Q: What surface does the binder cover on this target, a PAS domain S-box protein from Enterobacteriaceae?

Target: MVMYAFRTERKHITESESRFRNAMEYSAIGMALVGTEGQWLQVNKSLSHFLGYSQDELRTMTFQQLTWPEDLNNDLEQLNMLVRGDINSYSMEKRYYTRNGDVVWALLAVSLVRHKDNKPLYFITQIEDINDLK

Starting minibinder: MKEYKKKLEEINDFIQNNDDVDEDILELFFIAQSFLQILIIYEENPDAFPGLTEEDIEEIEEYLDEVIEVLQEKIEELQ

Co-folded model of the target and the binder:
Amino acid sequence: MVMYAFRTERKHITESESRFRNAMEYSAIGMALVGTEGQWLQVNKSLSHFLGYSQDELRTMTFQQLTWPEDLNNDLEQLNMLVRGDINSYSMEKRYYTRNGDVVWALLAVSLVRHKDNKPLYFITQIEDINDLK
Amino acid sequence: MKEYKKKLEEINDFIQNNDDVDEDILELFFIAQSFLQILIIYEENPDAFPGLTEEDIEEIEEYLDEVIEVLQEKIEELQ
Repeated sequence: MVMYAFRTERKHITESESRFRNAMEYSAIGMALVGTEGQWLQVNKSLSHFLGYSQDELRTMTFQQLTWPEDLNNDLEQLNMLVRGDINSYSMEKRYYTRNGDVVWALLAVSLVRHKDNKPLYFITQIEDINDLK
Repeated sequence: MKEYKKKLEEINDFIQNNDDVDEDILELFFIAQSFLQILIIYEENPDAFPGLTEEDIEEIEEYLDEVIEVLQEKIEELQ
């Protein structure tokens, strides 16, 4: 009796989580949680596929390591404005290196989540493959 | 949109003030924030996501509702 009731509750919650977790993982849009030092803290499977690294590999890296050098300064300038509170979000086209060494174009959108004391906590990012538009 | 922002701000405040929050809650919060940011960006500039339709946006709203419910339930279990 206890096992049946307990299993029923877990199954319902698990099925609900499965729907939005799958929507997140296989979204057409790459998504990442990025630390204030640039660490890939969490990534969805679509972003992993786009960059060619596993999710575990990305968690050992930073976005700076994967950003095409000529695009990095523009990205960091916008990110600094975001951290200062001069803007609430930014978007830009930028290039990434993939695991194979290819250079790919993405449309990046970035926003910042703050601690209640207004300190930066992490970035929420969306990364869309735009190579077909090039 | 205001209601989603308010709910996620309250959840973030709880997470920041509670050392018992585990990785599962943090993952769920990441999912919720990601869906919310897509909705915010799309509302201001639909061209930011040219592959998304209004039907896709409605689905994202449904997923956001669902993940917020799960987050709130898990947070209640910590209290």

A: It covers a target helix bearing R19, F20, R21, A23 and M24, the loop at I29, and neighboring strands that include M31, L33 and I124. The binder's second helix supplies most contacts, joined by its first and third helices and a loop. All structures here, and all verdicts on whether binding rises, falls or holds, are computed rather than measured.

Q: What does the first step, Y63L, do?

A: Y63, on the binder's third helix, lies against target R19, F20 and A23. The replacement ranks better and is kept. Leucine retains R19 and F20 but not A23, which suggests that a smaller hydrophobic side chain fits here more comfortably.

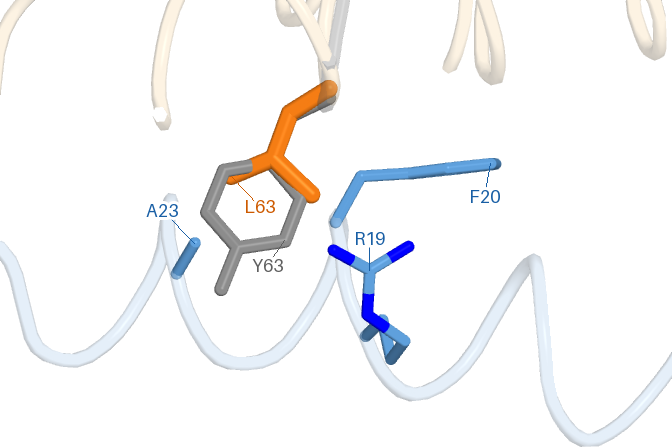
Y63L with target R19, F20 and A23; close-ups show the old side chain in gray, the new in orange and target residues in blue. The close-ups each come from a single predicted structure, whose polar contacts are dashed; a bond that most other predictions lack is treated as absent in the text.

Q: What about F35V?

A: In the best design so far, F35 on the second helix rests on target M24. Predicted affinity is far lower with valine, so F35 stays. No reliable bound arrangement emerges. Valine may be too short to fill the ring's space, and it is less suited to helices.

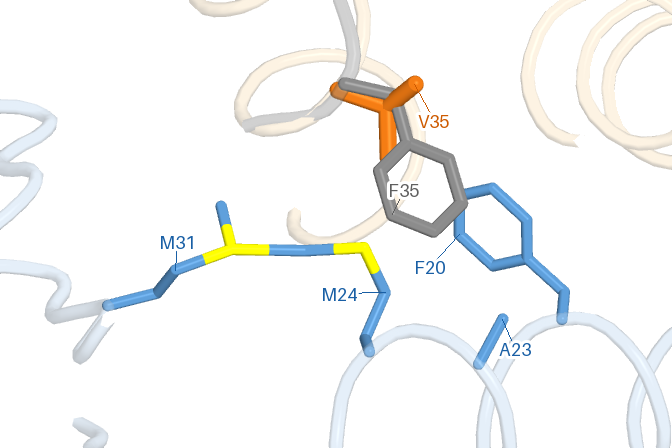
F35V beside target F20, A23, M24 and M31.

Q: And L63E?

A: Binder L63 touches target R19 and F20. Glutamate is strongly disfavored by the calculation, and leucine remains. The binder cannot be placed with confidence. Although a salt bridge to R19 might seem possible, tyrosine and leucine both do much better, implying that nonpolar cover for F20 matters more.

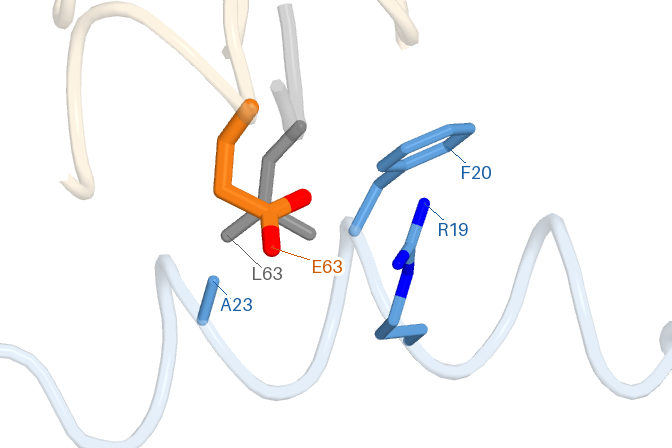
L63E near target R19, F20 and A23.

Q: How does V67F fare?

A: V67, a turn farther along the third helix, also meets target F20. Computed binding goes down sharply, so valine is retained. The modelled complex is too uncertain to show new contacts, but a bulky ring probably crowds this spot.

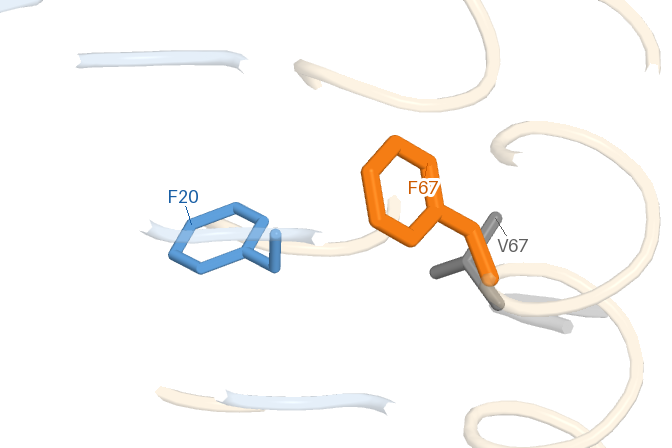
V67F next to target F20.

Q: What happens with I31L?

A: I31, on the second helix, nestles against target F20 and M24. Leucine ranks far worse and is dropped. There is no dependable structure to explain why. Since the two side chains are equal in size, their different branching may matter in a closely fitted site.

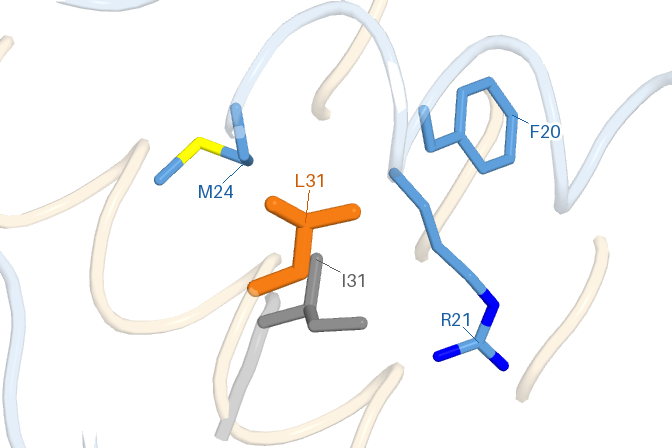
I31L with target F20, R21 and M24.

Q: What does G51K do?

A: G51, in the binder loop after the second helix, makes a backbone hydrogen bond to target E128. Predicted affinity is higher, and the replacement is carried forward. Lysine keeps that bond, lies along E128, hydrogen-bonds to the backbone of target D129 and forms a salt bridge with D132. Binder P50 also gains contact with target L107. A long, positive side chain appears to suit this acidic stretch.

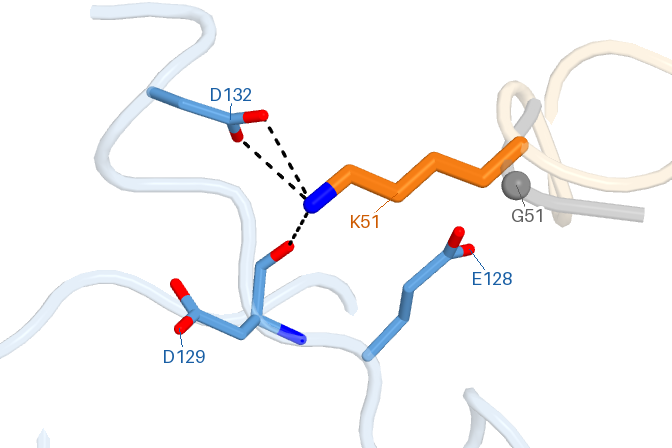
G51K alongside target E128, D129 and D132.

Q: And N17D together with P50K?

A: N17, on the first helix, only grazes target K116, while P50 in the loop touches target L107, E128 and L133. The pair is favored by the calculation, and both join the best design so far.

D17 forms a salt bridge with K116. K50 still meets L107 and L133 and makes a backbone hydrogen bond to E128. Binder F49 and K51 gain contact with target E128 and I29, respectively. Either the charge pairing or a resettled loop could be responsible, and this step cannot separate them.

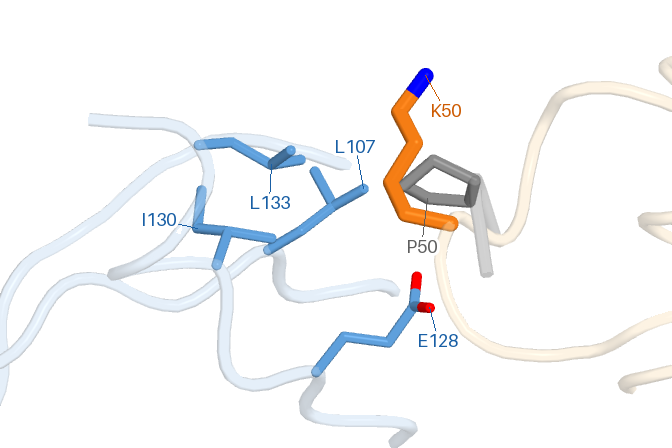
P50K with target L107, E128, I130 and L133.

Q: What comes of E23V?

A: Binder E23, on the second helix, has no lasting contact with the target. Computed binding is about the same, so E23 stays. Valine finds no steady partner either, which probably explains the indifference.

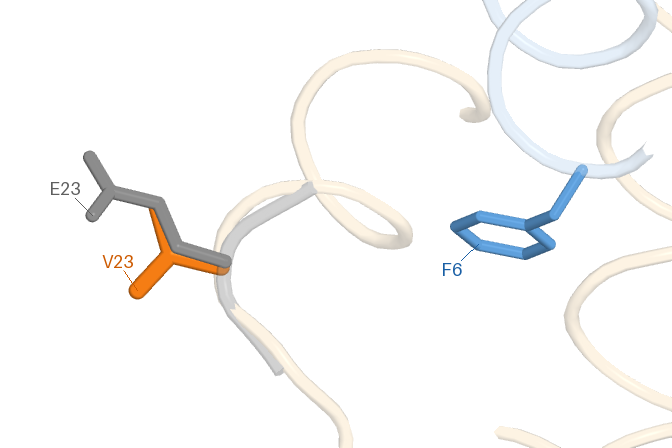
E23V shown with target F6.

Q: How about N12V?

A: N12, on the first helix, hydrogen-bonds to the backbone of target R114. Valine is predicted to stabilize the complex and is adopted. It trades that bond for packing against target V113, L121 and Y122. Binder D13 now touches target H115 and hydrogen-bonds to the K116 backbone, and binder D17 hydrogen-bonds to H115, though binder S34 loses target M24. Covering the hydrophobic patch plausibly seats the first helix better.

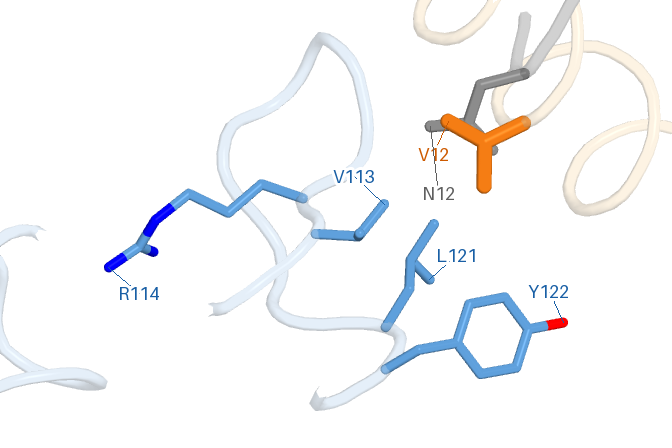
N12V among target V113, R114, L121 and Y122.

Q: What is the effect of F30N?

A: F30 reaches from the second helix to target M24, M31, A32, L33, Q42 and V43. Predicted affinity is much lower, so phenylalanine remains. Asparagine touches only target L33 and Y122, with a hydrogen bond to the latter, and binder V12 loses its hydrophobic patch. New contacts from binder Q16 to target K116, and from binder L28 to target E17, apparently cannot make up for the lost packing.

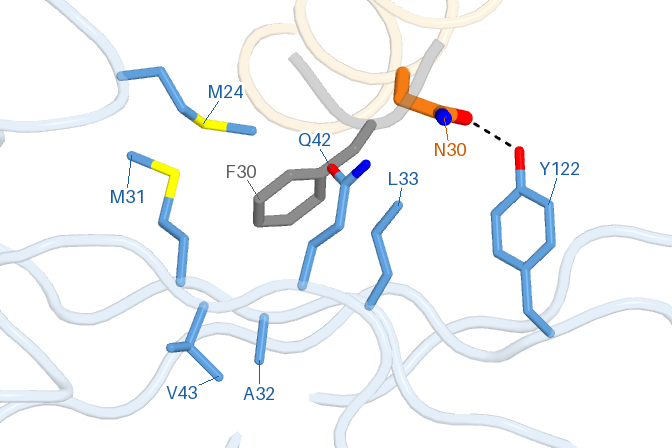
F30N with target M24, M31, A32, L33, Q42, V43 and Y122.

Q: And E73K?

A: E73, on the third helix, does not consistently reach the target. The variant ranks about level with the best design so far and is set aside. Lysine makes no stable contact either, so charge here seems to matter little.

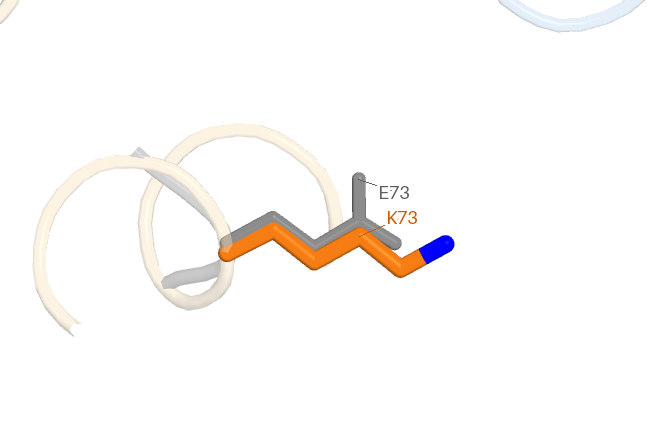
E73K, with no target residue near enough to draw.

Q: What does I60Y change?

A: I60, also on the third helix, lacks a steady target partner. Predicted affinity is essentially unchanged, and isoleucine stays. Tyrosine adds a hydrogen bond to target S27, perhaps worth little more than the bonds to water it displaces.

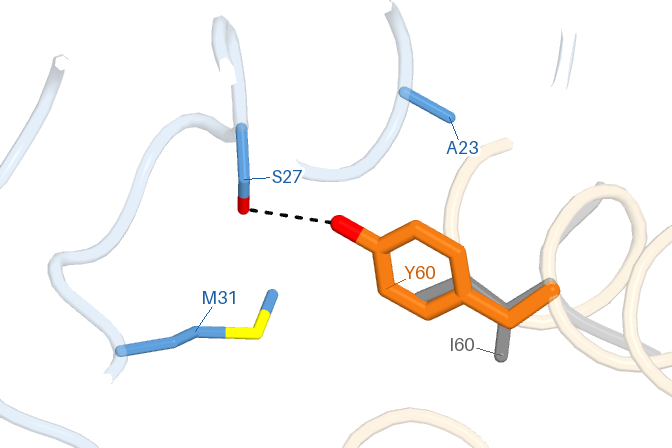
I60Y near target A23, S27 and M31.

Q: How does L28R turn out?

A: L28, on the second helix, leans on target F20. The calculation has no clear preference, so leucine is retained. Arginine forms a salt bridge with target E17 but sits near the positive R21. Binder D24 loses its salt bridge to R21, and binder E27 approaches the like-charged target E25. The gains and costs may cancel.

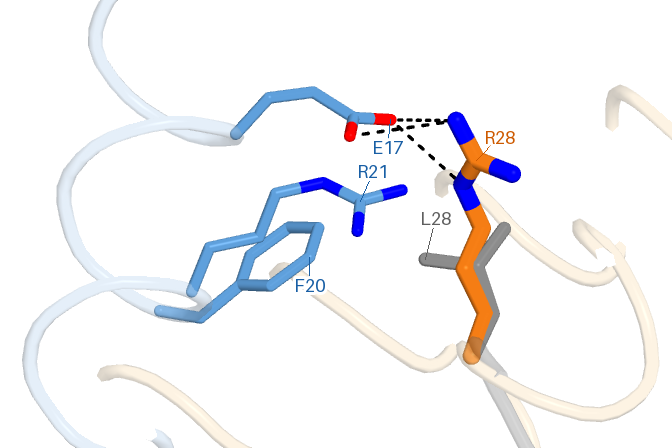
L28R beside target E17, F20 and R21.

Q: What about E23H?

A: In the best design so far, E23 just brushes target Q42. Computed binding holds roughly steady, and the replacement is not kept. Histidine likewise only skims Q42, consistent with a peripheral position that also accepts valine.

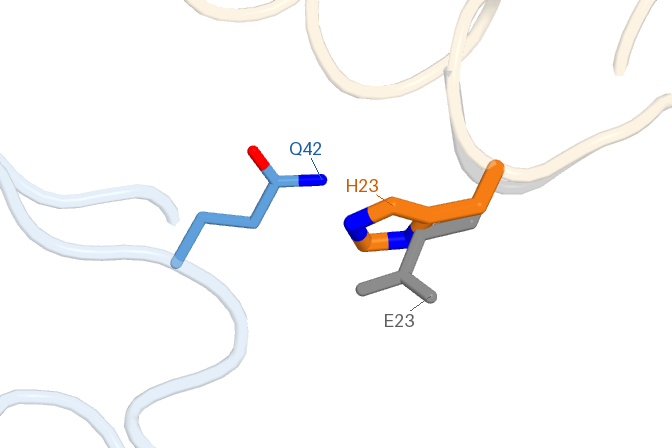
E23H next to target Q42.

Q: What happens with F29L?

A: F29, on the second helix, contacts target V113 and Y122. The two versions rank about equally, and F29 stays. Leucine hardly reaches Y122, binder V12 loses target L121 and Y122, and binder D13 loses target H115. New hydrogen bonds may compensate, from binder Q33 to Y122 and from the backbone of binder L26 to target Q42.

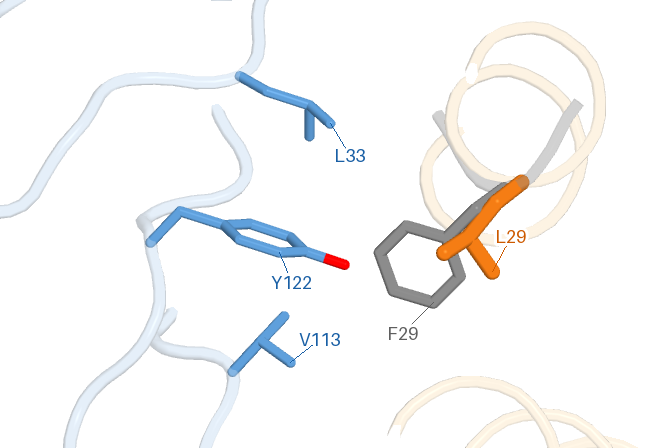
F29L with target L33, V113 and Y122.

Q: And Q16A combined with V67I?

A: Q16, on the first helix, lies against target H115 and L121, and V67 against target F20. Predicted affinity is about the same, so neither is carried forward. A16 keeps only L121, while I67 still meets F20. Among other shifts, binder D17 loses its salt bridge to target K116, and binder L28 leaves F20. Isoleucine seems to fit where phenylalanine does not, although the two replacements could have offsetting effects.

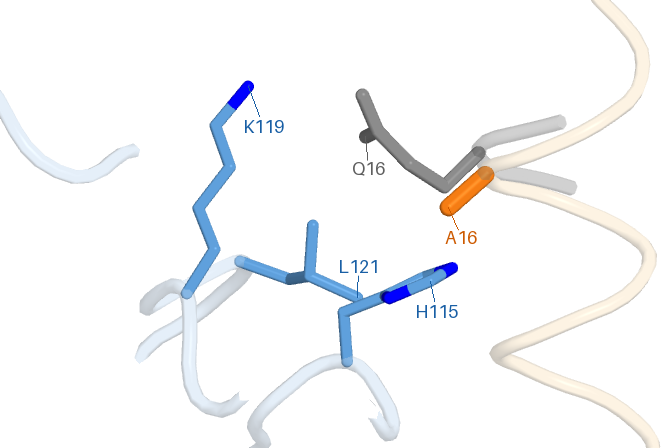
Q16A near target H115, K119 and L121.

Q: Which design is best overall?

A: The one carrying N12V, N17D, P50K, G51K and Y63L. It ranks far better than the start, and its interface is predicted with confidence.

Its sequence: MKEYKKKLEEIVDFIQDNDDVDEDILELFFIAQSFLQILIIYEENPDAFKKLTEEDIEEIEELLDEVIEVLQEKIEELQ

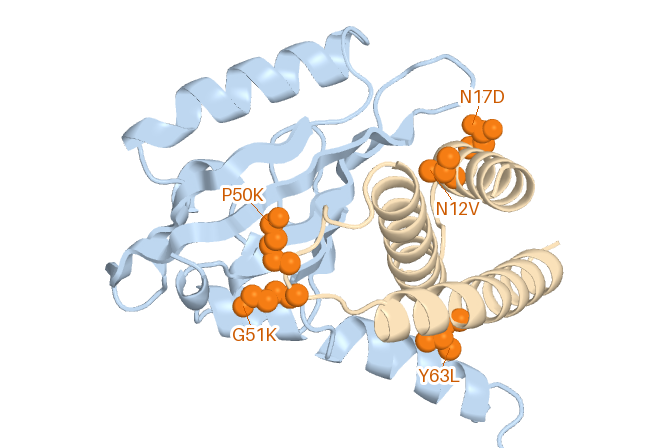
The whole final complex, with the target pale blue, the binder pale orange and side chains that differ from the start as orange spheres.

Q: So what does this target want from a binder?

A: The predictions favor a closely fitted hydrophobic core around target F20, M24 and the adjoining strands. On the binder, that means phenylalanine at 30 and 35, isoleucine at 31, leucine at 63 and a compact branched residue at 67.

Around that core, they favor a small hydrophobic residue at binder position 12 for target V113, L121 and Y122, and lysine at binder position 51 for the acidic stretch around target D132. Binder D17 and K50 are favored as a pair.

They argue against shrinking the core rings, adding bulk as large as a ring at 67, changing the branching at 31, or putting polar or charged residues such as asparagine at 30 and glutamate at 63. Binder positions 23, 28, 29, 60 and 73 tolerate the replacements tried, with no predicted gain.